# A nanobody interface on a betaproteobacterial thioesterase

The starting design was a 114-residue nanobody set against a strand and two helical segments of its target, a thioesterase from unclassified Betaproteobacteria. All structures and outcomes described here were computed rather than measured.

Target sequence: MEATEKKLIWSQKLIVRWSDLDANGHVNNAVFFTYYEQSRIDWLQSIIGQTTPDGYGAVVKKTSCTYLQPVNYPATLDIKLFVGKAGRTSFPTYSEIWTAKSSPEKVAEGDAIMVWVNRETGKPHALPDFLRELLVS

Starting nanobody: QVQLVESGGGLVQVGGSLRLSCVVSGSVNGLYLIGWYRQAPGKRREMVADIFGNEVKIYAGSVKGRFTISRDNAKKTSYLQMNNVKPEDTGVYYCRLVRGKIYWGQGTQVTVSS

Predicted structure:
Amino acid sequence: MEATEKKLIWSQKLIVRWSDLDANGHVNNAVFFTYYEQSRIDWLQSIIGQTTPDGYGAVVKKTSCTYLQPVNYPATLDIKLFVGKAGRTSFPTYSEIWTAKSSPEKVAEGDAIMVWVNRETGKPHALPDFLRELLVS
Amino acid sequence: QVQLVESGGGLVQVGGSLRLSCVVSGSVNGLYLIGWYRQAPGKRREMVADIFGNEVKIYAGSVKGRFTISRDNAKKTSYLQMNNVKPEDTGVYYCRLVRGKIYWGQGTQVTVSS
Repeated sequence: MEATEKKLIWSQKLIVRWSDLDANGHVNNAVFFTYYEQSRIDWLQSIIGQTTPDGYGAVVKKTSCTYLQPVNYPATLDIKLFVGKAGRTSFPTYSEIWTAKSSPEKVAEGDAIMVWVNRETGKPHALPDFLRELLVS
Repeated sequence: QVQLVESGGGLVQVGGSLRLSCVVSGSVNGLYLIGWYRQAPGKRREMVADIFGNEVKIYAGSVKGRFTISRDNAKKTSYLQMNNVKPEDTGVYYCRLVRGKIYWGQGTQVTVSS
């Protein structure tokens, strides 16, 4: 079985906040999705300059998280964002969250299917050329 | 209008070092993605290194540990420091900028000789 081809496109540190924790003292499972979202937004802003220029933008169609280890407070994490093969209007993202230690350990994996949409109409639109060029061909 | 001007190419001996520069002119803020691509004769243009406005850096596996990308936002300039060069590093090096569009420079020739 061949591994899915993916391309590292973004990396950043994130600092776990006190308010990220659930009653068990670990980062709430739902909060992980906000980490993935922030990294996608930061990446997109770096190449577009605005989140929704000309009324277009990327939206999530489907997203998932696989939890590998609990995350405590305080912590600094490294998030890595990968992109996969583009469709006409869509592209997959794959994210990994690692501890920011000398021997890093993966704590979670997050996937999303992103769709380029006209925000005014809500309809999918073909990926712009500059975005397609950054994805897996 | 954004323009990219590469410089610093030339002849370099195997194992040597070379520094490429790409000067960005025109109206663009410091949030752009800028990087270096190269094309050897008969081959496709390939990514060498990219650097984002927050200074996240991504390298091709073939150059990791040998090349370093950097940027000076005050000078609107990106640098590619090429160390321990190999014959397979020979090619035309292009600066590329992404900011809602893709902009390419004209390219600068790097030739690695033994």

Residues were numbered sequentially along each chain, not by an antibody scheme. In the binder's CDR2, Phe52, Asn54, Val56 and Ile58 covered the target strand from Leu8 to Ser11. Leu33 of CDR1 and Val98 of CDR3 shared a hydrophobic patch formed by target Ile47, Phe130 and Leu134. Binder Gly100 made a backbone-to-backbone hydrogen bond with Ile47, and binder Ile102 rested on Phe130 and Glu133. Each mutant was built from, and compared with, the best design so far, termed the template.

## CDR1 and CDR3 at the helices

Incorporating V98I and G100V was predicted to leave affinity about the same, so the template was kept. Binder Ile98 retained target Phe130 and Leu134 but lost Ile47, while Val100 preserved the backbone hydrogen bond and reached target Pro53. The lost and gained packing may have balanced.

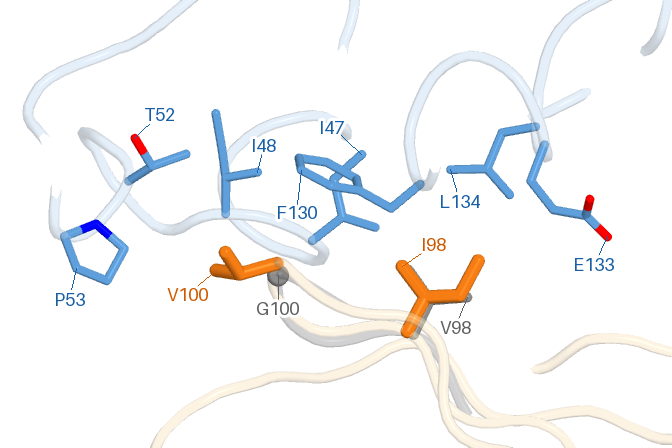
V98I and G100V near target Ile47, Pro53, Phe130 and Leu134, with old side chains in gray, new ones in orange and target residues in blue. Only one of the repeated predictions is pictured each time, with dashes for its possible hydrogen bonds; the text follows the consensus of the predictions, so the two can differ.

The L31F/I102E mutant was classed as strongly affinity-reducing in the prediction. It could not be placed reliably on the target. Binder Leu31 had only grazed Ser46, whereas Ile102 had lain against Phe130 and Glu133. A carboxylate beside an aromatic ring and another acid was a plausible cause, although the bulkier Phe31 could have contributed.

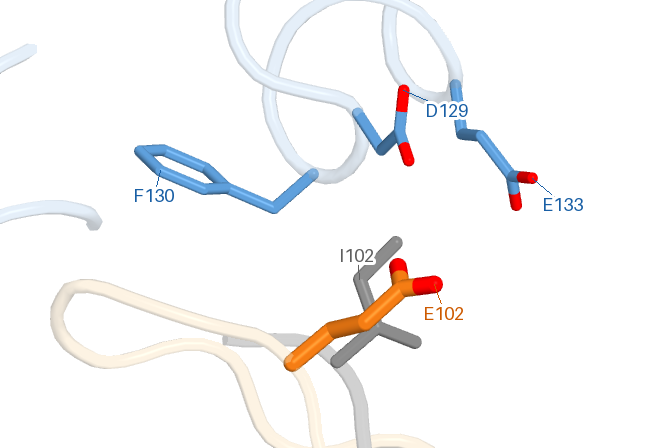
I102E beside target Asp129, Phe130 and Glu133.

R99K with G100I weakened predicted binding. In the template, Arg99 skirted target Gln45 and Ile47 to Gly49, and Gly100 bonded to the Ile47 backbone. The mutant gave no dependable structure, and since valine had been tolerated at position 100, loss of glycine alone was an insufficient explanation.

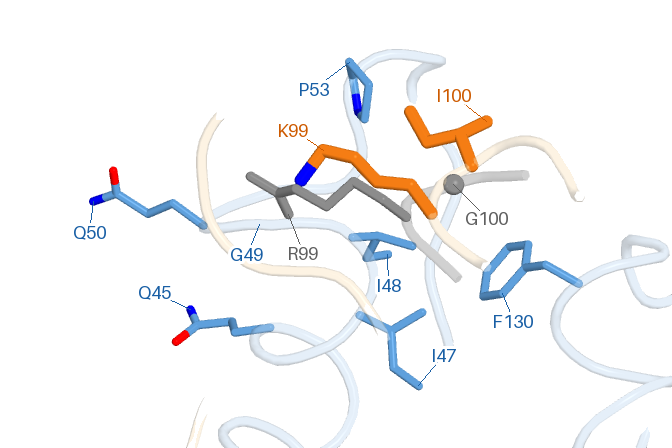
R99K and G100I near target Gln45, Ile47, Ile48, Gly49 and Pro53.

Introducing L31G and V98I was predicted to boost affinity, and this mutant became the template. Binder Ile98 now engaged all of Ile47, Phe130 and Leu134, as valine had, while Gly31 lightly touched target Ser46 and Gly49. Binder Ile102 also gained Asp129. Isoleucine may have filled the patch more fully, or glycine may have let CDR1 settle, but the two effects were not separated.

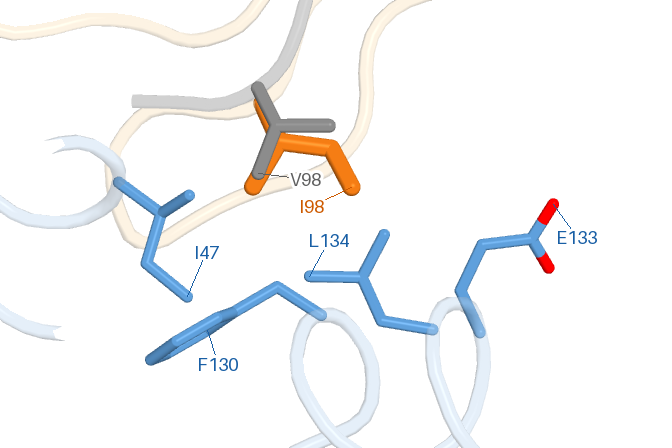
V98I among target Ile47, Phe130, Glu133 and Leu134.

## The strand and the CDR3 flank

The computed verdict on V56I with K101N was affinity-reducing. Binder Ile56 added target Ser11 to the existing Trp10 contact, but nearby Ile58 lost its hold on Ile9. Position 101 remained marginal to target Phe130. The extra bulk at 56 may have shifted CDR2 along the strand in this template.

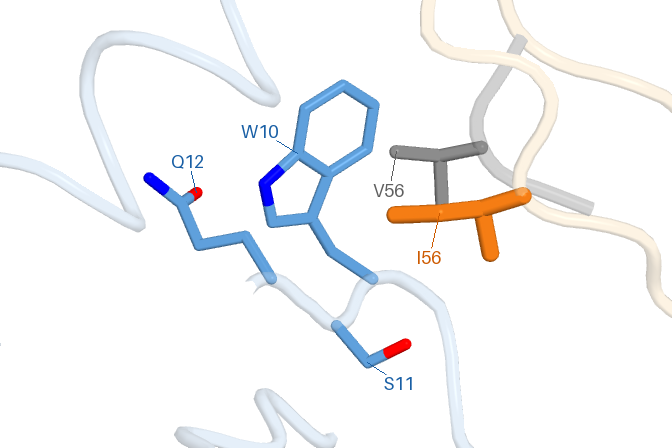
V56I beside target Trp10, Ser11 and Gln12.

G100Y with I102N greatly weakened modelled binding, and no credible complex emerged. Binder Gly100 had supplied the backbone bond to Ile47, and Ile102 had covered Asp129, Phe130 and Glu133. A large ring could have crowded that bond, and polar asparagine would probably have replaced the isoleucine packing poorly.

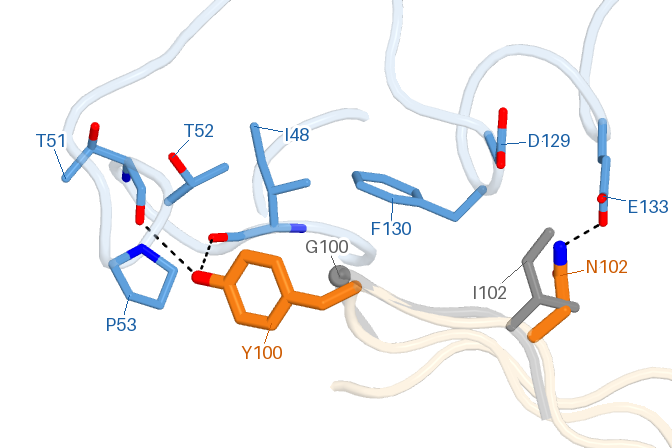
G100Y and I102N near target Ile48, Pro53, Asp129, Phe130 and Glu133.

Incorporating F52L and K101N was expected to raise affinity, and both were carried forward. Binder Phe52 had contacted target Ile9, Trp10, Trp43 and Ile47, of which Leu52 kept only Trp10. However, two hydrogen bonds to the target backbone appeared, from Asn54 to Ser11 and from Arg99 to Ser46. Asn101 stayed peripheral, suggesting without proving that the smaller residue at 52 let the loops seat better.

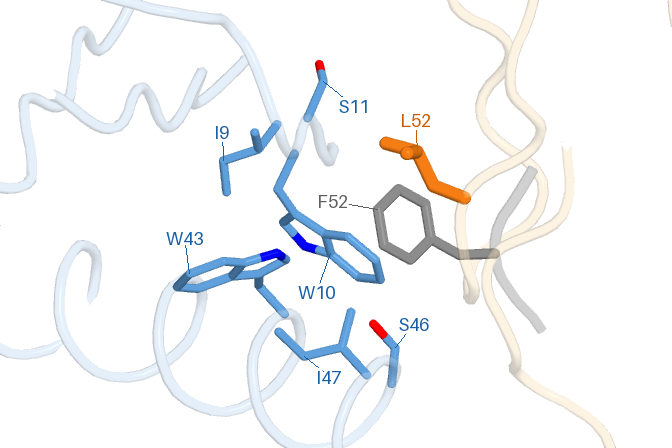
F52L among target Ile9, Trp10, Ser11, Trp43 and Ile47.

## The Gln45–Gly49 segment and its surroundings

The pair I58E and R99F was scored computationally as affinity-reducing. Binder Glu58 gave up packing on target Leu8 for a glancing contact with Lys7. Phe99 lay across target Ser46, Ile48 and Gly49 but lacked arginine's hydrogen bonds to the Gln45 and Ser46 backbone. Binder Val56 gained Leu8 while Leu52 lost Trp10, and the new packing apparently did not repay the losses.

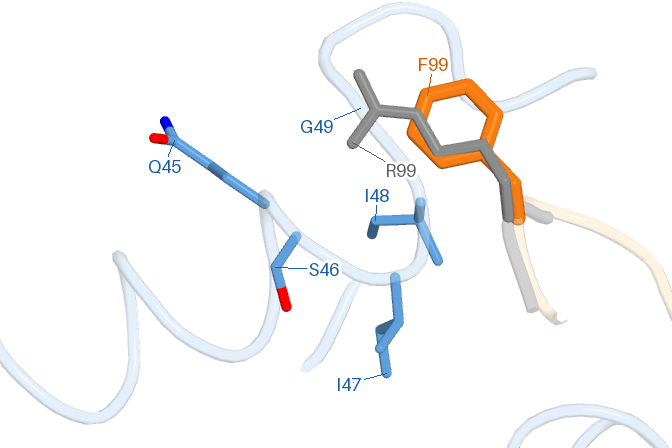
R99F along target Gln45 to Gly49.

L33P with R99F had little effect on predicted binding and was not retained. Binder Pro33 added target Ile47 to the Leu134 contact, while Phe99 again exchanged hydrogen bonds for packing. Binder Val56 moved from Ser11 onto Leu8, Ile9 and Trp10, as Leu52 and Ile58 each lost a strand contact. A gain from proline may have offset a cost from phenylalanine.

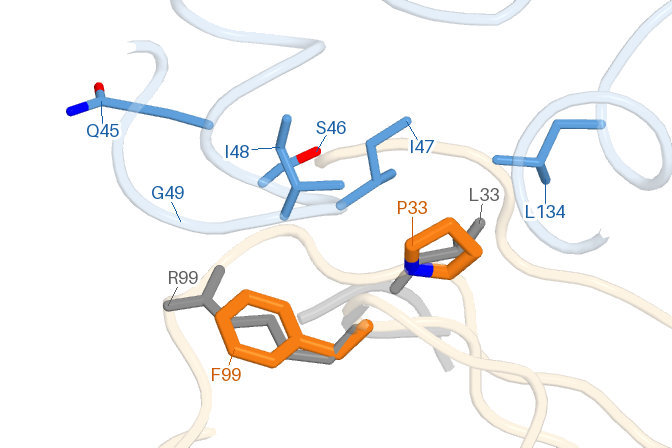
R99F and L33P with target Gln45 to Gly49 and Leu134.

Introducing G53F and I102L was predicted to reduce affinity sharply, leaving the mode of binding unresolved. Binder Gly53 had sat just within reach of target Trp10 and Ser46, where a phenyl ring may not have fitted. Leucine preserved hydrophobicity at 102 but altered the branching presented to target Asp129, Phe130 and Glu133. Either substitution could have been responsible.

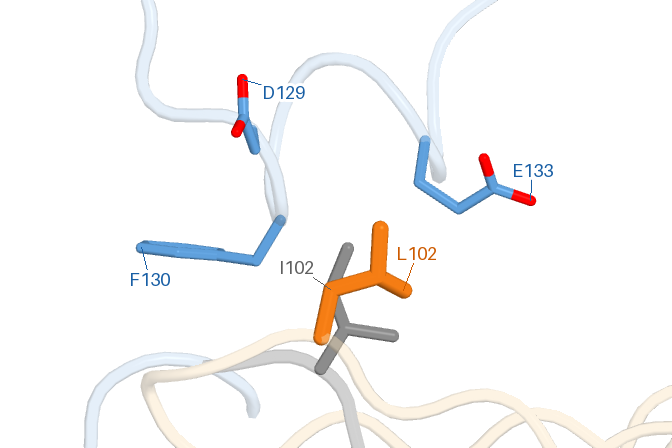
I102L beside target Asp129, Phe130 and Glu133.

V56L with R99I was affinity-neutral by prediction, and the template stood. Binder Leu56 kept target Ser11, although Ile58 lost Leu8. Ile99 rested on target Ile48 and Gly49 without arginine's hydrogen bonds, implying that those bonds were dispensable when suitable aliphatic packing replaced them.

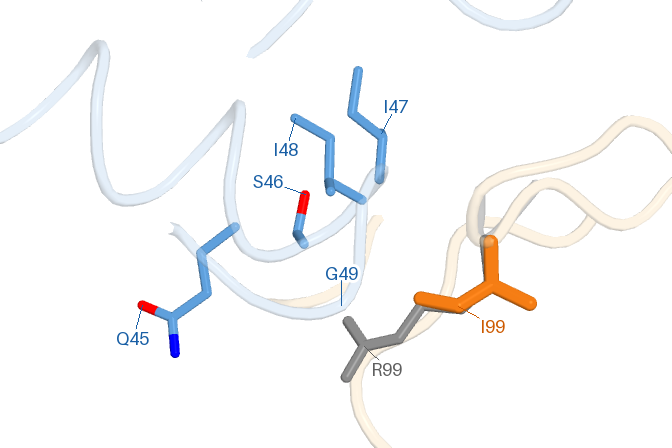
R99I along target Gln45 to Gly49.

## The hydrophobic patch and the neighbouring loops

L33P with I58E improved predicted binding and gave the next template. Binder Pro33 again bridged target Ile47 and Leu134, while Ile98 relinquished Ile47. Glu58 left Leu8 and only brushed Lys7, but binder Val56 took up Leu8 and Ile9, and Leu52 traded Trp10 for Lys7. Both substitutions had fared less well alongside R99F. If their effects were roughly additive, proline helped and Phe99 hindered, although none was tested alone.

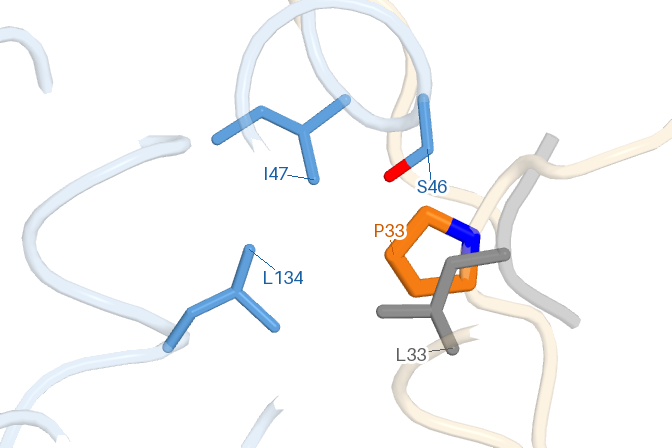
L33P beside target Ser46, Ile47 and Leu134.

Incorporating Y32L and I98K was expected to lower affinity severely, and the mutant had no trustworthy placement. Binder Ile98 had nestled against target Phe130, Glu133 and Leu134, so lysine probably brought a charge into a largely nonpolar site, despite the nearby glutamate. Tyr32 had scarcely met target Ser46, but its loss could also have mattered.

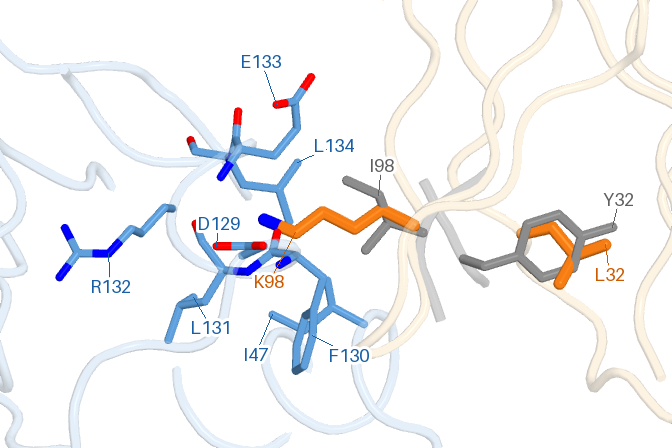
I98K and Y32L, laid onto the earlier design's pose, near target Ile47, Phe130, Glu133 and Leu134.

The V56I/N101G mutant was computed to be affinity-neutral and was set aside. Like valine, binder Ile56 spanned target Leu8 to Ser11, and Gly101 stayed at the fringe of Phe130. The unchanged contacts suggested that this template could accommodate the extra carbon at 56.

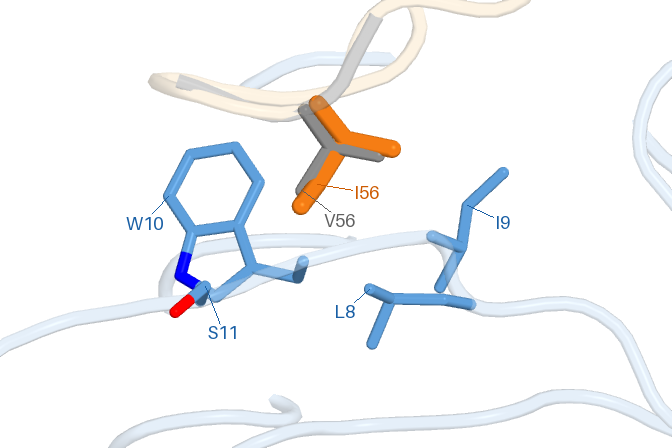
V56I along target Leu8, Ile9, Trp10 and Ser11.

G31S with Y32D weakened predicted binding by a wide margin. Both binder positions still made only slight contact with target Ser46, and Ser31 also grazed Trp10. Elsewhere, binder Arg99 lost its bond to the Ser46 backbone and its packing on Ile48. The damage therefore seemed indirect, perhaps because CDR1 helped to position CDR3.

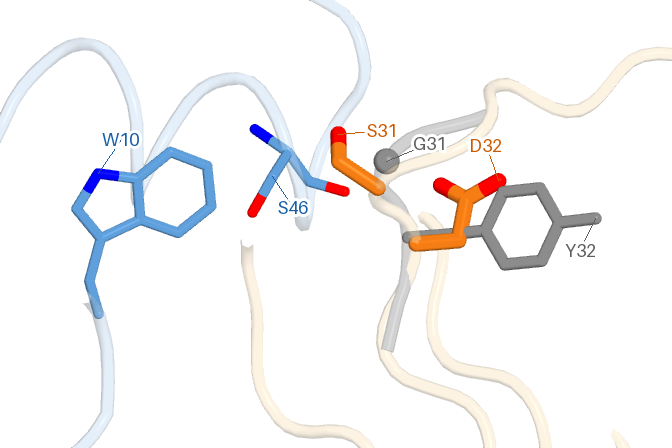
G31S and Y32D near target Trp10 and Ser46.

## The assembled interface

The best design carried L31G, L33P, F52L, I58E, V98I and K101N. Its interface was confidently modelled, and its predicted binding was far better than that of the start.

Final nanobody: QVQLVESGGGLVQVGGSLRLSCVVSGSVNGGYPIGWYRQAPGKRREMVADILGNEVKEYAGSVKGRFTISRDNAKKTSYLQMNNVKPEDTGVYYCRLIRGNIYWGQGTQVTVSS

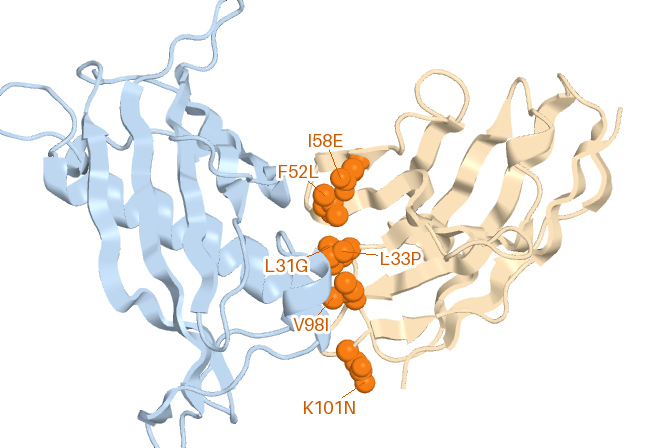
The final complex, with the target in pale blue, the binder in pale orange and side chains that differ from the start as orange spheres.

The predictions favored nonpolar side chains on the target's helices: Pro33 against Ile47 and Leu134, Ile98 against Phe130, Glu133 and Leu134, and Ile102 against Asp129, Phe130 and Glu133. Polar links accompanied this packing, with binder Arg96 forming a salt bridge to Glu133, and Arg99 and Gly100 bonding to the backbone of Ser46 and Ile47. Along the strand, they favored modest aliphatic residues at binder positions 52 and 56, with Asn54 bonding to the Ser11 backbone. Position 101 appeared permissive, and isoleucine at 99 and valine at 100 were tolerated.

The changes to avoid, with the caveat that all came in pairs, were a charge at 98, aromatic bulk at 31, 53 or 100, and replacement of Tyr32 or Ile102. Every mutant altering either of those last two residues had far weaker predicted binding, even though Tyr32 itself hardly reached the target.